# Reading a minibinder's interface with an EfeO-type cupredoxin-like domain

The starting design is a helical minibinder of 86 residues. It lies against a loop-rich, largely acidic surface of its target, an EfeO-type cupredoxin-like domain-containing protein from Acidimicrobiales.

Target sequence: MLAIAPIALLSACGGDEGPDVERSYDVELKVDDSGDEYKFVAVDEVPDFRVGDEVTFIVENTGNLNHDLQVQAPDGDVAGVAPAVAPGDTLEVTAFLGQVGIYRLNCLVDDHLTQHNMQTLIEVDPLIEE

Starting design: DEEEAEMEAIARRFIEIIAERLGLSEELAERWLARLAKRLRKLRNNRSAFKKFVQRFLRVVRYNKPFLSPEELEFFERKIEEILSN

Modelled complex:
């Protein structure tokens, strides 16, 4: 019954055409897990994060342990997440920054967040340039 | 300009509510408000750009509705839509 699949595809045209992305860019991160606290570390200076940004976080696992990345919005919802990668591998997470305030870049592998504070905070400014 | 002052007041109240609910520092909120005021002054005498700013701020309010009561969301939407209708 092949006709059912085309009908289902037609019904998928909802009103959600995605967010209004104002800017889109990459942010490169590395990992430092050499101490008691683990960190995501920016490779270069990043621009101010603003509402309307679509950011692709590119994480090179330069550490000794497996690491993942979850981007958590200020309301606690997950704005993006990728599975863990081994040392030497790279992961990517794309997130839309729609909420004002503090997003959390968390590593959820094992006890890295709870016991090693593997969380980096990013500040998202409500002002969007024209 | 009366509309610019009204928009600034609306945005100030929104930022103050969000900052309180998220526990953000007073310094951060004040920095955002200063940028807002400067931006609105640059839009003085540019009606088209001002309206685009206001439309966009309505989207920001809606993206952040999890931090607003239903009454607060209604207030912001109504006030901003009144500005857009002028």
């Amino acid at each position: 019954m092949l006709a059912i699949a085309p009908i289902a595809l037609l019904s998928a045209c909802g009103g959600d055409e995605g967010p209004d992305v104002e800017r889109s860019y990459d942010v490169e991160l590395k990992v430092d897990d050499s101490g008691d606290e683990y960190k995501f570390v920016a490779v270069d200076e990043v621009p101010d994060f603003r509402v309307g940004d679509e950011v692709t976080f590119i994480v090179e696992n330069t550490g000794n342990l497996n690491h993942d990345l979850q981007v958590q919005a200020p309301d606690g919802d997950v704005a993006g997440v990728a599975p863990a990668v081994a040392p030497g591998d790279t992961l990517e997470v794309t997130a839309f920054l729609g909420q004002v305030g503090i997003y959390r870049l968390n590593c959820l592998v094992d006890d890295h967040l709870t016991q090693h504070n593997m969380q980096t905070l990013i500040e998202v400014d409500p002002l969007i340039e024209e | 300009d009366e509309e610019e002052a009204e928009m600034e007041a609306i945005a100030r109240r929104f930022i103050e509510i969000i900052a309180e609910r998220l526990g953000l520092s007073e310094e951060l909120a004040e920095r955002w408000l200063a940028r807002l005021a400067k931006r609105l002054r640059k839009l003085r005498n540019n009606r088209s750009a001002f309206k685009k700013f206001v439309q966009r701020f309505l989207r920001v309010v809606r993206y952040n509705k999890p931090f607003l009561s239903p009454e607060e969301l209604e207030f912001f939407e109504r006030k901003i839509e009144e500005i857009l209708s002028n």

The binder's second helix runs along the target stretch from E123 to E130. Its third reaches from target D20 and E22, past V51, to the loop at G98–V100, while its first touches target P74, V100 and P126.

All structures and changes in binding here are computed, and none is confirmed by measurement. Each candidate adds mutations to the working design, the best so far, and is compared with it.

## 1. R31Y

Q: Would R31Y be expected to loosen the binder's grip?

A: Yes, considerably. R31, on helix 2, forms a salt bridge with target E123, whereas tyrosine finds no steady contact. Losing the charge pair is the likely cost, and binder R35 also ends up near the like-charged target R50. The starting design stays.

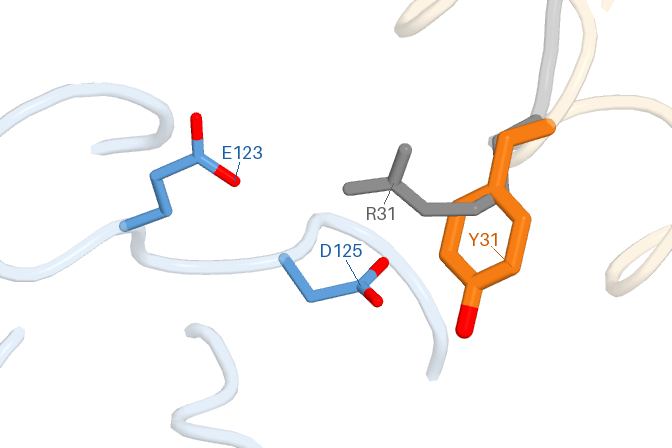
R31Y near target E123 and D125, with the old side chain gray, the new one orange and target residues blue. Throughout, dashed lines are the polar contacts of just the one model drawn; the text goes by what most predictions agree on, which may be fewer bonds.

## 2. W32Q+F53Y

Q: Is W32Q+F53Y predicted to bind more strongly than the working design?

A: No, far more weakly, and the model cannot place it reliably. Binder W32 rests against target V100, D125 and P126, while binder F53 only grazes target L127. Giving up tryptophan's broad ring is the natural suspect, but the mutations are not tested apart. Both are dropped.

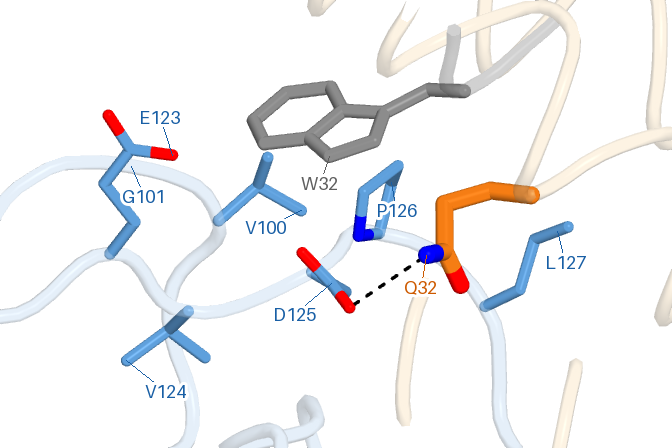
W32Q with target V100, G101 and E123 through L127.

## 3. R56I

Q: With R56I, is predicted binding increased, decreased or unchanged?

A: Sharply decreased, with no dependable placement on the target. R56, on helix 3, lies against target E22 and I128 and pairs with the charge of E22. Isoleucine is short, branched and nonpolar, so it may lack both the reach and the polar tip this site can use. Arginine remains.

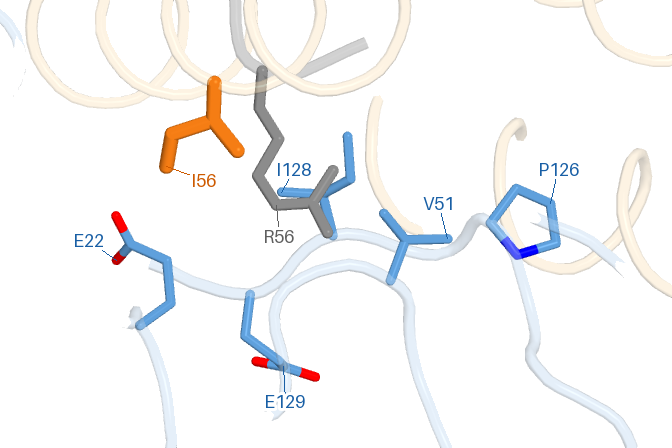
R56I with target E22, V51, P126, I128 and E129.

## 4. L22F+Y63N

Q: True or false: L22F+Y63N raises the predicted affinity.

A: False; it plummets, and the docking becomes uncertain. Binder L22 touches target P74. Binder Y63 packs against target F96 and G98 and hydrogen-bonds to the backbone of target D20, a span asparagine could hardly cover. The bulkier residue at 22 could also be responsible. Neither mutation is kept.

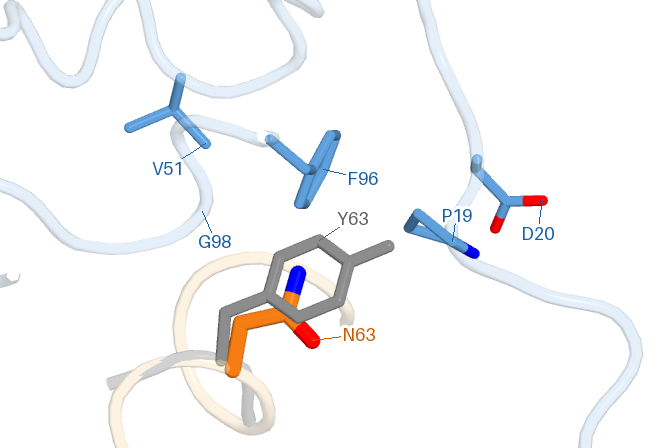
Y63N, laid onto the earlier design's pose, with target P19, D20, V51, F96 and G98.

## 5. R56Y

Q: Does R56Y make the modelled binder less sticky toward the target?

A: No, stickier. Tyrosine gives up the salt bridge to target E22 but still packs there. It also lies against target V51 and P126 and hydrogen-bonds to their backbones, while binder L36 and F53 settle onto target L127.

Set beside isoleucine, this suggests that position 56 needs reach and hydrogen bonding more than charge. R56Y enters the working design.

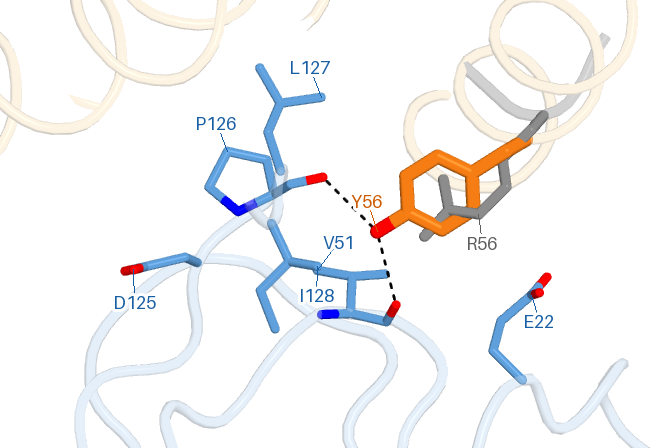
R56Y with target E22, V51 and D125 through I128.

## 6. L28R

Q: Would L28R cost the binder any grip in the model?

A: No, its grip stays about the same. L28, on helix 2, packs against target E123; arginine does so too and adds a salt bridge. Binder R31 already pairs with that glutamate, which may limit the benefit, and binder N64 loses its packing against target V100. Leucine stays.

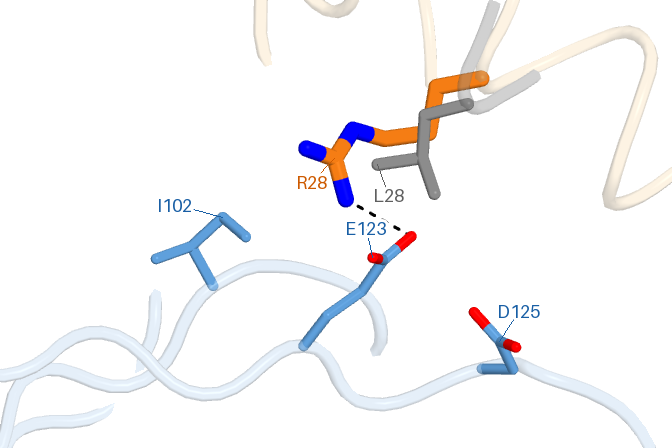
L28R with target I102, E123 and D125.

## 7. R31K+R39L

Q: Is R31K+R39L a stronger predicted binder than the working design?

A: Yes, stronger. Lysine at 31 preserves the salt bridge to target E123. Further along helix 2, R39 by now only brushes target I128 and E130, and leucine brushes I128 alone. These contacts do not explain the gain, and neither mutation can be credited separately. Both are carried forward.

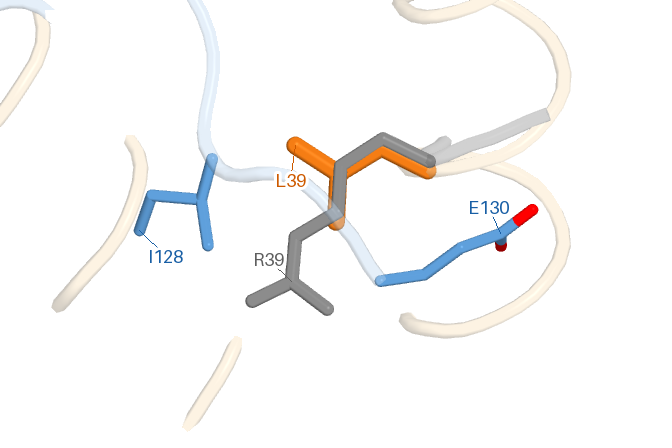
R39L with target I128 and E130.

## 8. L24K

Q: Does L24K increase computed binding, decrease it or leave it unchanged?

A: It decreases it greatly. L24, in the loop after helix 1, lightly touches target I102. Lysine forms a salt bridge with target E123, but the binder shifts. Binder L28 comes off E123, and binder R35 and F53 lose target D48 and L127, respectively. The new pair apparently fails to repay that disruption, so leucine remains.

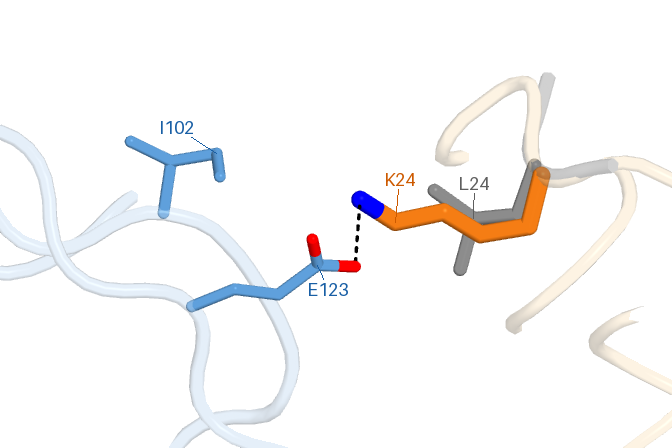
L24K with target I102 and E123, the old binder laid onto the new pose.

## 9. L22Q

Q: True or false: L22Q is expected to boost affinity.

A: True, it goes up. Binder L22, on helix 1, now only skims target P74, V100 and G101. Glutamine hydrogen-bonds to the V100 backbone, plausibly a better use of an exposed loop than weak nonpolar contact. Binder P66 also meets target D75, although the R35 bridge to target D48 and F67's packing on target Q99 go. The working design takes L22Q.

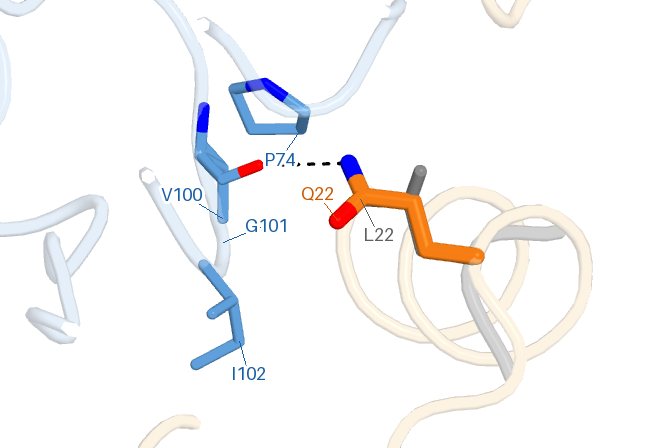
L22Q with target P74, V100, G101 and I102.

## 10. P66V

Q: With P66V, is the binder predicted to become less sticky?

A: No, about equally sticky. Proline and valine at this helix 3 position both rest against target D75. Each offers a small nonpolar surface, so the target probably sees little difference. Proline is retained.

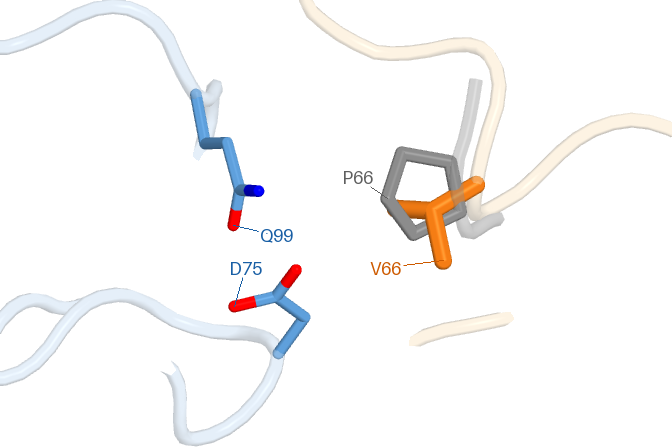
P66V with target D75 and Q99.

## 11. L24K

Q: If L24K is made in the present working design, does the predicted grip loosen?

A: Yes, by a wide margin. Binder L24 grazes target G101 and I102, but lysine now sits near target R104, where repulsion is likely. Binder P66 also leaves target D75. Lysine fares badly with different neighbours in the two attempts, hinting that leucine itself matters, perhaps for the shape of the loop. It stays.

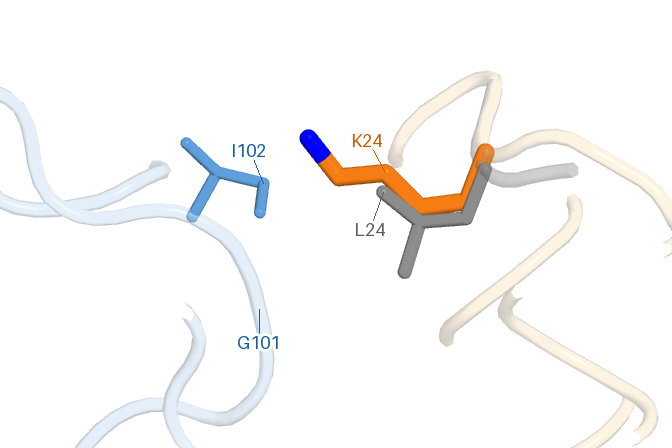
L24K with target G101 and I102.

## 12. R59H

Q: Does the model make R59H a stronger binder than the working design?

A: No, weaker. R59, on helix 3, forms salt bridges with target D20 and E22. Histidine, shorter and mostly neutral, merely brushes target G18, and binder Y56 slips off target E22 and I128. A new bridge from binder K42 to target E129 seems not to compensate. Arginine is kept.

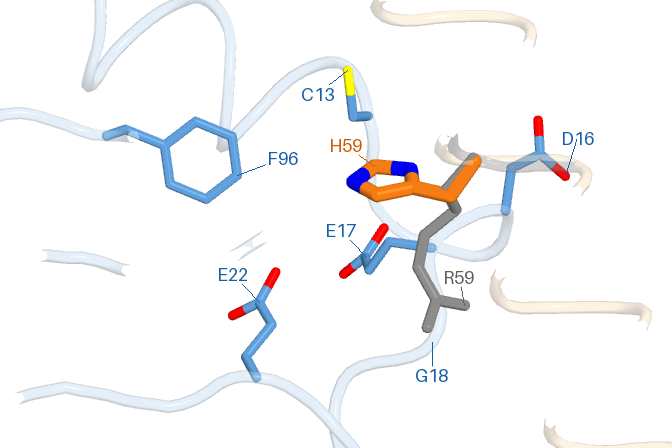
R59H, the old binder laid onto the new pose, with target C13, D16, E17, G18, E22 and F96.

## 13. F14S+N64D

Q: How would you class the predicted effect of F14S+N64D: increased, decreased or unchanged binding?

A: Heavily decreased, with no trustworthy binding arrangement. Binder N64 hydrogen-bonds to the backbone of target G98 and V100; aspartate cannot donate such bonds and brings negative charge to an acidic target. Binder F14 scarcely contacts target V100 but may support the helical bundle. Either mutation could do the damage, and both are discarded.

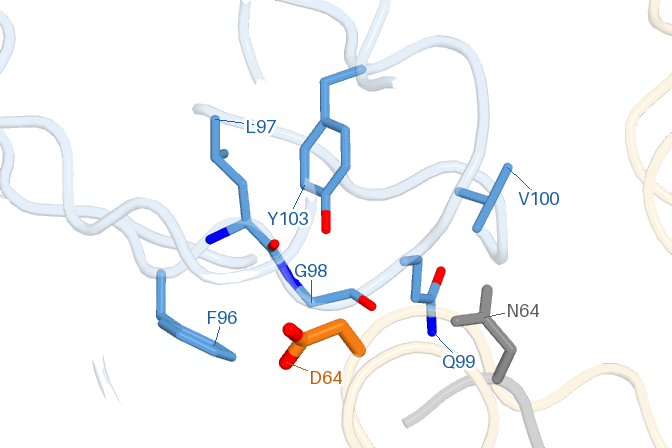
N64D, laid onto the earlier design's pose, with target F96 through V100 and Y103.

## 14. Q22H

Q: True or false: Q22H improves the computed affinity.

A: False; it goes down. Histidine keeps glutamine's hydrogen bond to the target V100 backbone. Binder F67 regains target Q99, while binder P66 loses target D75. A rigid ring may fit less comfortably than a flexible amide, but the contacts leave the cause open. Glutamine remains.

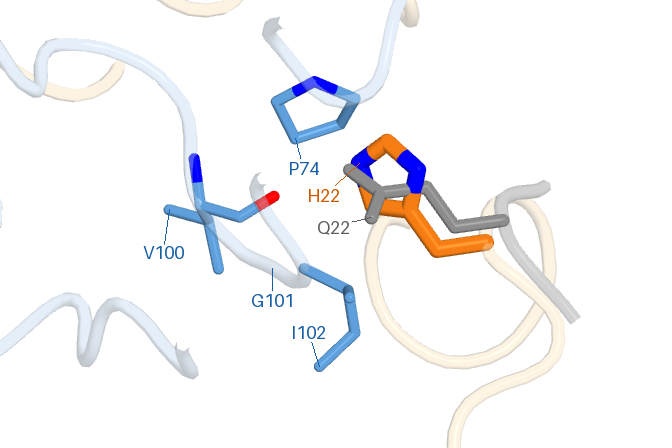
Q22H with target P74, V100, G101 and I102.

## 15. Y56W+F57P

Q: Should we expect Y56W+F57P to make the binder less sticky?

A: Yes, much less. Tryptophan retains much of tyrosine's packing and the backbone bond to target P126, but loses the one to target V51. Proline gives up binder F57's light touch on P126 and may distort helix 3. Binder W32, F53 and V60 lose contacts too. We cannot divide the blame, and neither mutation is adopted.

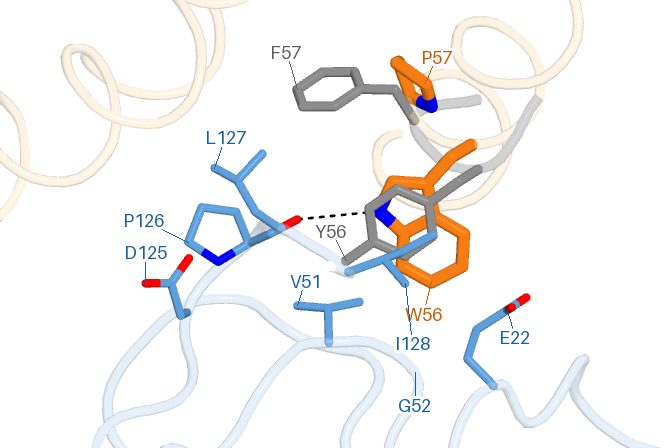
Y56W+F57P with target E22, V51, G52 and D125 through I128.

## 16. E3L+I18M

Q: Would E3L+I18M weaken the modelled grip?

A: No, it tightens. Both positions lie on helix 1. Position 3 has no steady target contact before or after, and methionine at 18 touches target V100 more lightly than isoleucine does. Binder F57, however, now packs against target L127. An indirect adjustment of the bundle is possible, though neither mutation is isolated. Both join the working design.

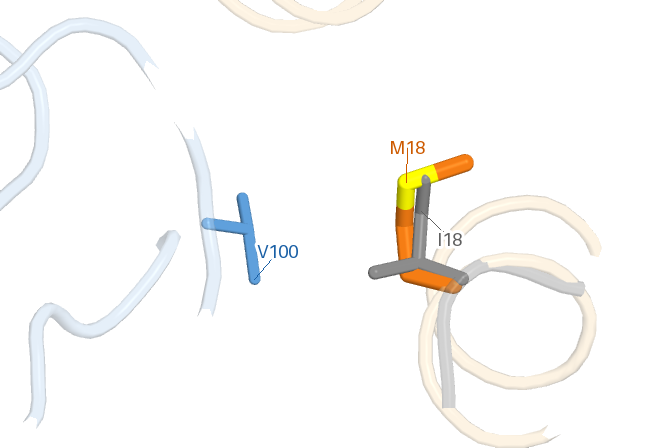
I18M with target V100.

## 17. Y63R

Q: Is Y63R predicted to outdo the working design as a binder?

A: No, it is far weaker. Arginine keeps the bond to the target D20 backbone and the packing against target F96 and G98, but loses tyrosine's contact with target P19 and V51. Neighbouring binder R59 also loses its bridge to D20. This site seems to favor a broad ring over another positive charge. Tyrosine stays.

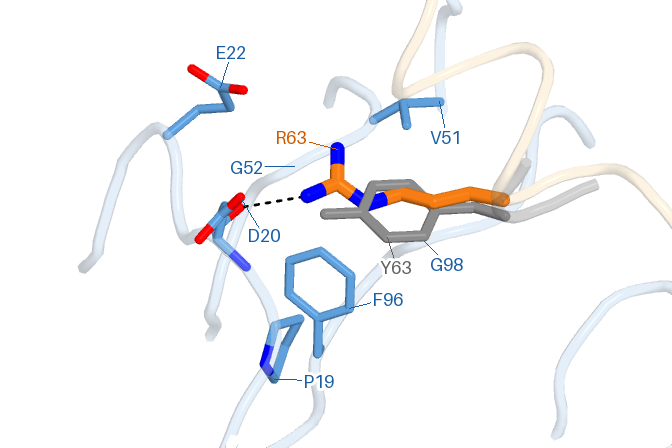
Y63R with target P19, D20, E22, V51, G52, F96 and G98.

## 18. F67Q

Q: Is modelled binding increased, decreased or unchanged by F67Q?

A: Decreased. F67, on helix 3, covers target P74 and D75, whereas glutamine hydrogen-bonds to target Q99. Some packing appears elsewhere, but binder I15 loses target P126, and binder Y56 loses its backbone bond there. The aromatic contact probably seats the binder better, and phenylalanine is retained.

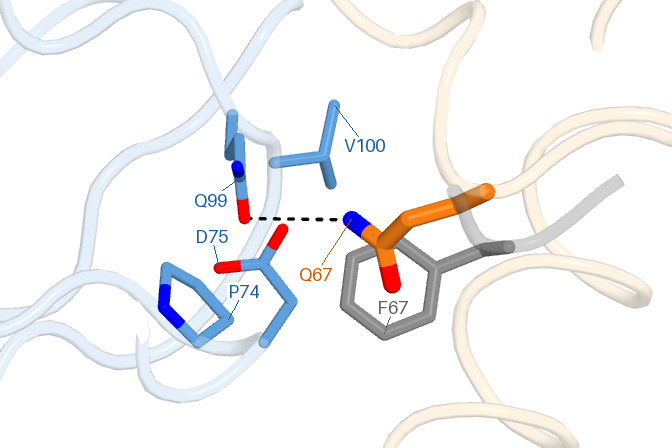
F67Q with target P74, D75, Q99 and V100.

## 19. K31V+F57V

Q: True or false: K31V+F57V lifts the predicted affinity.

A: False; it falls steeply. Binder K31 pairs with target E123 and binder F57 packs against target L127, but neither valine makes steady contact. The result agrees with R31Y on the value of charge at 31, although the lost ring may contribute. Both mutations are rejected.

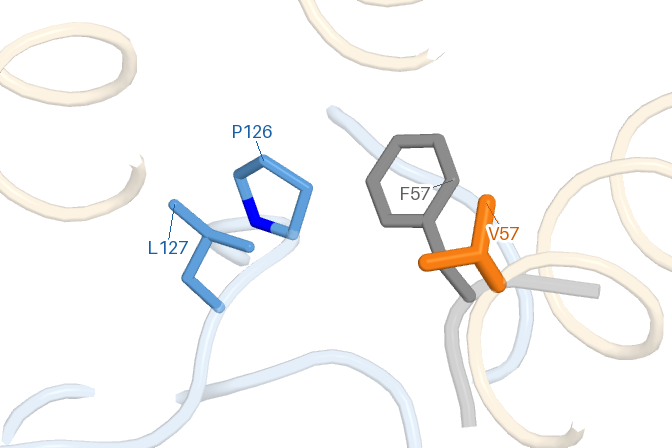
F57V with target P126 and L127.

## What this target wants

The best design is candidate 16, carrying E3L+I18M+L22Q+R31K+R39L+R56Y. It is predicted to bind far better than the starting design, and its interface is modelled with confidence.

Final design: DELEAEMEAIARRFIEIMAERQGLSEELAEKWLARLAKLLRKLRNNRSAFKKFVQYFLRVVRYNKPFLSPEELEFFERKIEEILSN

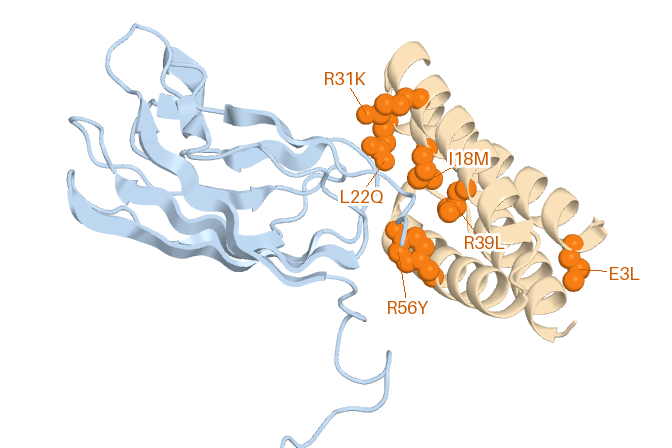
The final complex, with the target pale blue, the binder pale orange and side chains that differ from the start as orange spheres.

The predictions favor large side chains that both pack and bond to the target's loop backbones. Tyrosine serves at binder 56, against target V51 and P126, and at 63, between target D20 and F96. Neutral amides at binder 22 and 64 suit the backbone around target V100. Binder F67 covers target P74, while W32, L36, F53 and F57 line the target's P126–L127 stretch, though these last four are never mutated alone.

Positive charge is favored in particular places: lysine or arginine at binder 31 for target E123, and arginine at 59 for target D20 and E22. An acidic target does not reward it everywhere, since arginine at 28 brings no clear predicted gain.

The models argue against lysine at binder 24, isoleucine at 56, arginine at 63, glutamine at 67 and histidine at 22 or 59. Proline within helix 3 at 57 and aspartate at 64 are also suspect, though each is seen only alongside another mutation.